# A minibinder against a Clostridiales ECF sigma factor

Target, an ECF-subfamily RNA polymerase sigma-70 factor from a Clostridiales bacterium: MEIMRSGRCNVRETELRNENTLSAWYDSYGTDILRYCFMMLGNRTDAEDATQETFLKVWRNIGRFEAKNGCSPKSWIIRIAGNTCRDYLRRGWHKYENRLITPEDLKKLGNAPDESREMIMDVMNLPEKYREVVLLVFLQGMTLREAADCMQTSASTISRRLEKAKRMIA

Starting binder, 77 residues: MTRADIEAIERRLREHADDPEGMREVVREAAREHSGDLGRALRLFAFFLSNNLDTLSGEEIIRRFRQYAEFFADVRR

A model of the two together, with the target as the first chain:
Amino acid sequence: MEIMRSGRCNVRETELRNENTLSAWYDSYGTDILRYCFMMLGNRTDAEDATQETFLKVWRNIGRFEAKNGCSPKSWIIRIAGNTCRDYLRRGWHKYENRLITPEDLKKLGNAPDESREMIMDVMNLPEKYREVVLLVFLQGMTLREAADCMQTSASTISRRLEKAKRMIA
Amino acid sequence: MTRADIEAIERRLREHADDPEGMREVVREAAREHSGDLGRALRLFAFFLSNNLDTLSGEEIIRRFRQYAEFFADVRR
């Protein structure tokens, strides 16, 4: 019953466990995170950089992740990716302002059904606030409350932004 | 766009609940057959399926279709 509490072994075991968890999450979610970042930023290179930055932030905070309250690893990683993409858009606003997504840009997304292409381009060309709510709720499958938590706003604001996004892509 | 169209599509999806490729084909066919709000919902849903087909149960896929259709078609009961 005693002796199982050596603190020295716990540090190394925790670090190895966290490394294995990060690797598994990257393998499971990396492609989806890249796709999300691409749809937010519209640039493949920036999306790759934002994805890498996202997983570095995941690594720094992985020991604090708790699955309580129904938060999945994917939802938590998407929250970090959303923050990262918003930082890119804010810091590089000249680069992203007035940029329109073209069919050539969309080819870099991959795996987009032919029948969906125009709709995907319409979503990608929404202003940031409206683009993000569509991506979180419809493409990542979040509830209004989960999206609100991700964007640090209210569920009523998410609902209102979704309605406006619908009208803008009509 | 009517509730009948949404219900018909949902019924076709349920016929394929254990057949992910069949569910994908139902959505693709419906996206080509419909215009307007339901057509837009179906085209966005087809893209959702391209990302999530292997990771969600058929029941969750059907639930998500209803969410899309009700939001875009503004149909509630």

The site was largely helical. The target's M39, M119, I120, F138 and L139 formed a nonpolar surface, bordered by the charged R35, E115 and K166. The binder met it mainly with helices 3 and 4. All structures and binding outcomes here were computed, and none was measured. Each step altered the working design, the best binder up to that point.

## Helix 4 near the target's K166

When F72M was introduced into the binder, the predicted complex was weaker. F72 had rested against the target's M119 and K166, whereas methionine reached only K166, suggesting that a flexible chain filled this space less well than a ring. The substitution was dropped.

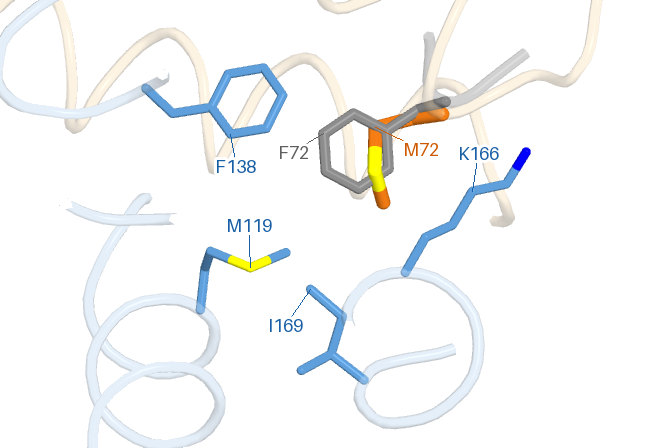
F72M beside target M119, F138, K166 and I169, with the old side chain gray, the new one orange and target residues blue. Dashes in these pictures mark polar contacts in a single prediction; the discussion ignores those that don't recur across predictions.

For the F72W variant, predicted binding improved greatly. Tryptophan kept the target's M119 and K166 and also reached F138 and I169, so its broader ring probably covered the patch more completely. Elsewhere, binder R32 and D74 gained salt bridges to target E115 and K166, respectively, although binder S50 lost a hydrogen bond. This variant became the working design.

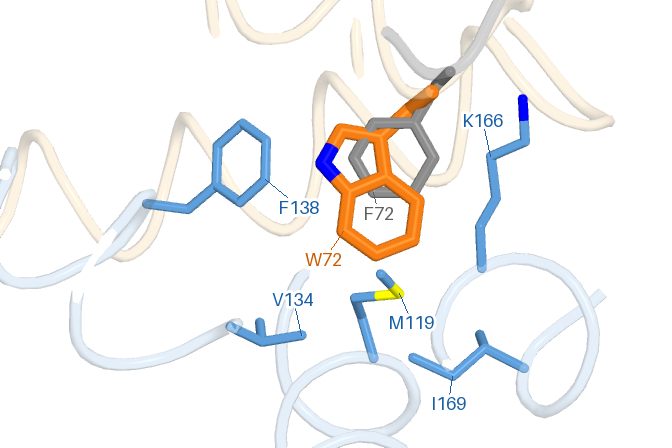
F72W with target M119, V134, F138, K166 and I169.

## The nonpolar face of helices 3 and 4

Together, F47L and F71I were predicted to make a far poorer binder. On helix 3, F47 had spanned the target's R35, M39, L109, A112, P113, I120 and L139; leucine retained only M39, I120 and L139. On helix 4, isoleucine kept target F138 and found L144, but gave up L162, E163 and K166. Both smaller side chains seemed to lack reach, though their effects could not be separated. Neither was kept.

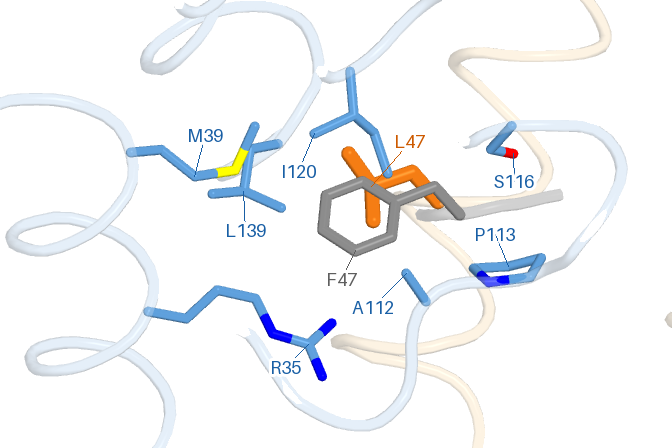
F47L with target R35, M39, A112, P113, I120 and L139.

The Y68S variant was about as effective a binder in the model as the working design, which stayed in place. Serine still touched the target's F138 but lost the tyrosine's hydrogen bond to that residue's backbone. Apparently neither the ring nor that bond was essential.

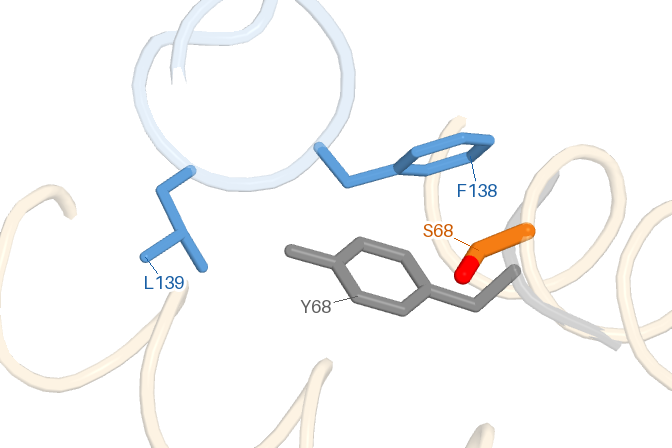
Y68S with target F138 and L139.

Taken on its own, L44S appeared to disfavor binding strongly in the prediction. Leucine had lain against the target's M119 and L139, and serine kept only M119. Binder R43 and D74 also lost polar links, and new contacts nearby did not compensate. A small polar group probably left this greasy surface poorly covered, and L44 was retained.

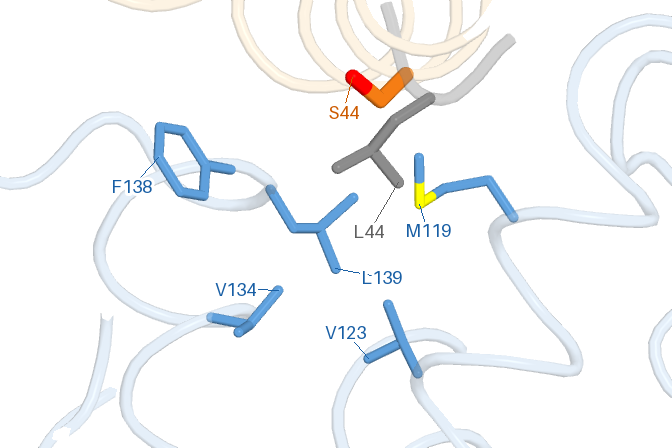
L44S with target M119, V123, V134, F138 and L139.

When F47H and Y68W were introduced, the modelled complex was much weaker, and the pair was discarded. The variant could not be placed reliably on the target, so its contacts were unknown. Histidine may have been too polar for the surface around target M39 and I120, or tryptophan too bulky beside target F138.

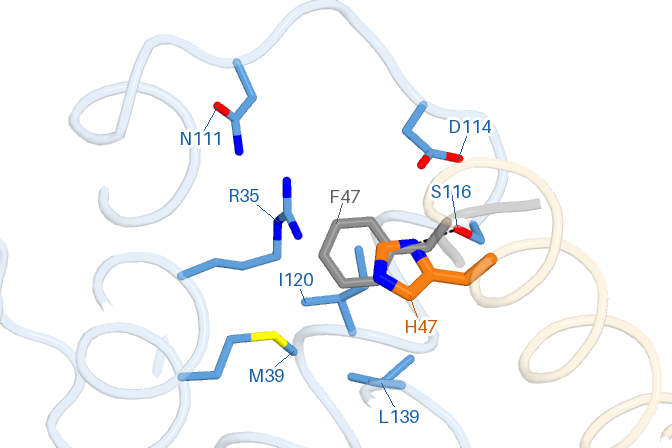
F47H with target R35, M39, I120 and L139.

With F47Y and Q67E, predicted binding persisted essentially unchanged, and neither was adopted. Tyrosine held the target's M39, A112, I120 and L139, the heart of the phenylalanine's patch. Q67 on helix 4 had only grazed target V137 and F138, and glutamate made no lasting contact, so little seemed to be at stake there.

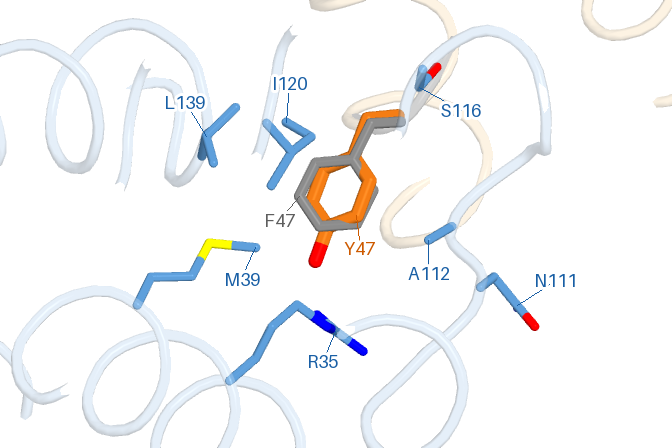
F47Y with target R35, M39, A112, I120 and L139.

A46M with F48I was predicted to leave the binder far poorer. On helix 3, methionine pressed against target E115, which alanine had only brushed, and isoleucine added target F138 to the L139 contact of F48. However, binder L44 lost target L139, and Y68 lost its hydrogen bond. The new shapes may have unsettled their neighbors, and both were set aside.

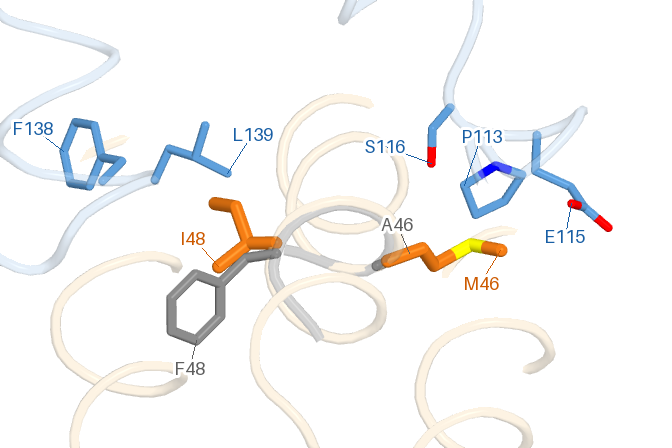
A46M and F48I with target P113, E115, S116, F138 and L139.

The variant carrying R64A and Y68R was a much weaker binder by prediction and was not kept. Arginine at 68 reproduced the tyrosine's contacts with target F138, but alanine at 64, also on helix 4, lost both packing and a backbone hydrogen bond at target G141. Binder R32 also lost its salt bridge. Since position 68 had tolerated serine, suspicion fell on R64A, although an arginine at 68 could have carried its own cost.

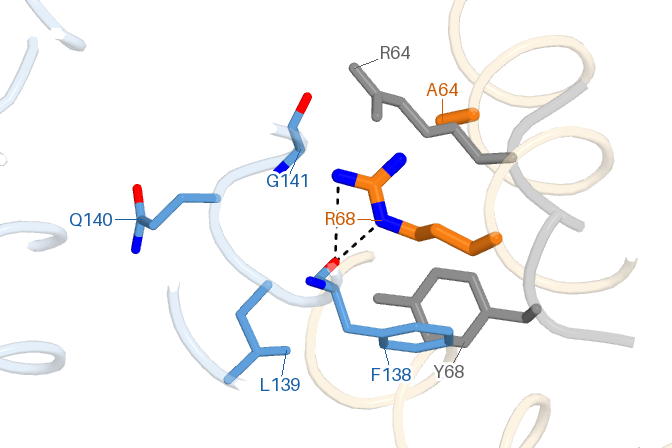
R64A and Y68R with target F138, L139, Q140 and G141.

Taken together, L44R and F71Y appeared to disfavor predicted binding strongly, leaving no trustworthy pose, and were dropped. Burying a charge against the target's M119 and L139 was a plausible cause, consistent with L44S. The added hydroxyl at 71, near target L162 and E163, could also have contributed.

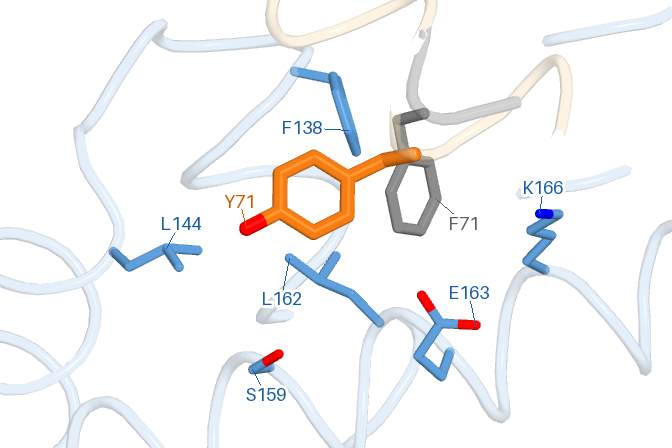
F71Y with target F138, L162, E163 and K166.

When F47Y was introduced alone, the computed complex was about as tight as before. The ring preserved most of the phenylalanine's packing, missing target L109, and gained a hydrogen bond to target R35. That bond brought no evident advantage, perhaps because a hydroxyl must shed water to form one. F47 remained.

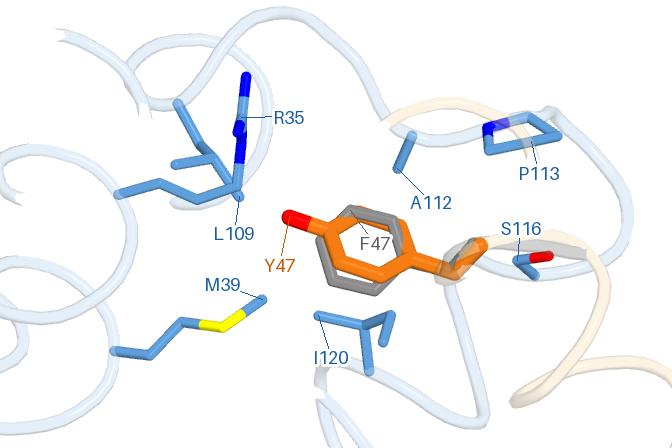
F47Y with target R35, M39, L109, A112, P113 and I120.

## Charged side chains around the nonpolar face

For the variant with R32K and W72R, predicted binding deteriorated sharply, and no dependable pose emerged. Lysine preserved the charge with which R32, on helix 2, had paired with target E115. Arginine at 72 was the likelier problem, replacing a broad ring with a positive charge beside target K166. Both were discarded.

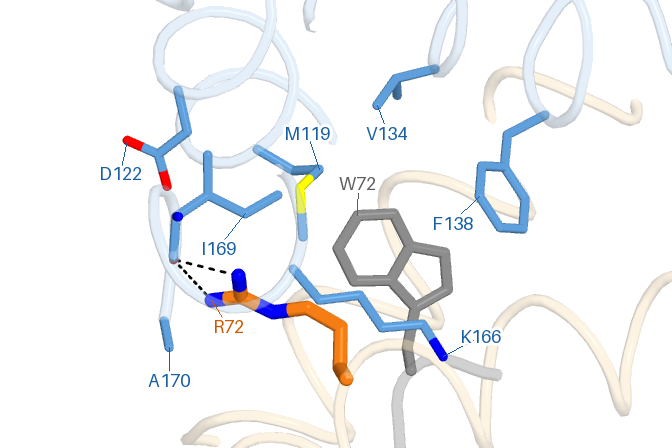
W72R with target M119, V134, F138, K166 and I169.

F48M and W72K were likewise predicted to make a far poorer binder, again without a reliable pose, and were not carried forward. Methionine was still nonpolar, like the F48 that had touched target L139. The loss of tryptophan to a positive residue, shared with the previous step, suggested a common cause, though neither step isolated it.

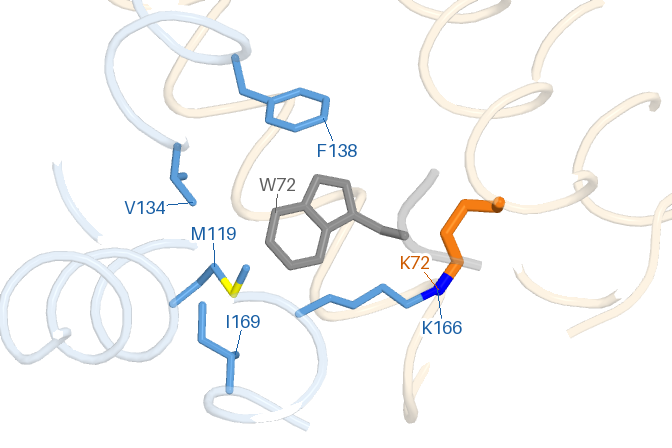
W72K, laid onto the earlier design's pose, with target M119, V134, F138, K166 and I169.

The R43K variant was modelled as a roughly equal binder, so R43 stayed. Lysine at this helix 3 position kept the contacts with target E115 and S116, including the backbone hydrogen bond, and added M119. Either long, basic side chain seemed to suit this acidic edge.

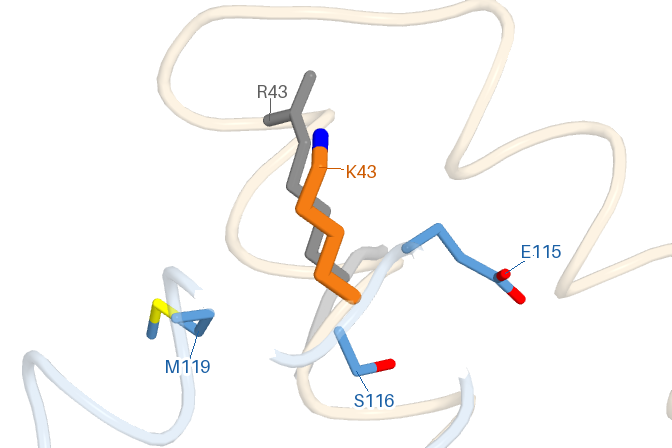
R43K with target E115, S116 and M119.

As a pair, R40K and F48Y appeared to favor binding in the prediction, and both entered the working design. On helix 3, lysine kept the arginine's contact with target M119 and added a hydrogen bond to the backbone of target I169. Tyrosine lay against target L139 as phenylalanine had. The new bond offered an explanation, but neither substitution was tested alone.

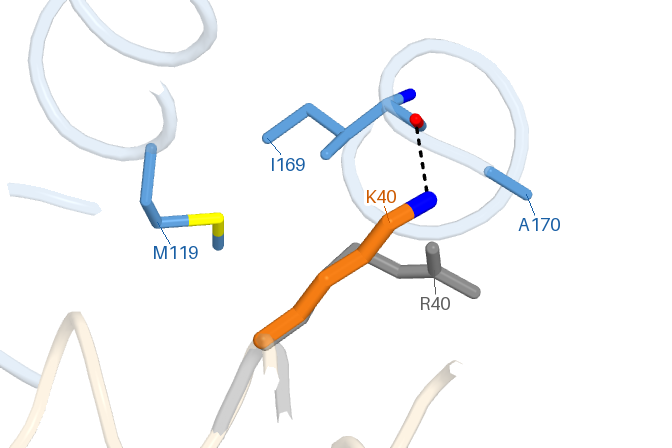
R40K with target M119, I169 and A170.

When R28N and R64S were introduced, the predicted complex was weaker, and they were dropped. R28 on helix 2 had formed a salt bridge with target E115, which asparagine scarcely reached. R64 had touched target G141 and bonded to the backbone of V137 and F138, while serine held no stable contact. Either shortening could have accounted for the decline.

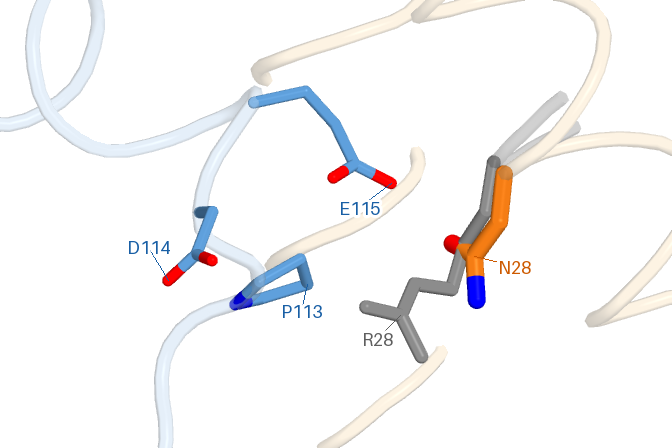
R28N with target P113, D114 and E115.

## The interface as a whole

The best design carried R40K, F48Y and F72W, and was predicted to bind far better than the starting binder, with a confidently modelled interface.

Final binder: MTRADIEAIERRLREHADDPEGMREVVREAAREHSGDLGKALRLFAFYLSNNLDTLSGEEIIRRFRQYAEFWADVRR

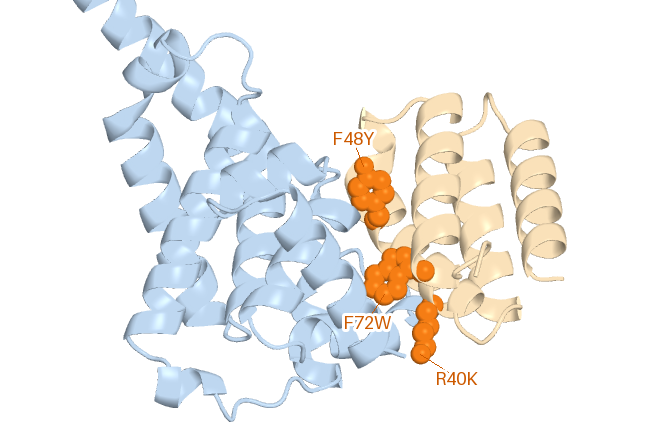
The final complex, with the target pale blue, the binder pale orange and side chains that differ from the start as orange spheres.

The predictions favored a nonpolar center built from large side chains. The clearest preferences were for tryptophan at binder position 72, against target M119, F138, K166 and I169, and for leucine over serine at 44, against target M119 and L139. Position 47 accepted phenylalanine or tyrosine over target M39 and I120. F71 and an aromatic residue at 48 completed this face, although they were varied only in pairs.

Around that center, the best model placed long, basic side chains: binder R28, R32 and R43 by target E115, and K40 and R64 at exposed target backbone. Binder position 43 also accepted lysine, and 67 and 68 tolerated some change. The predictions argued against shrinking 44 or 72 and, less directly, against positive charge at those positions, smaller side chains at 47 and 71, and shortening R28 or R64.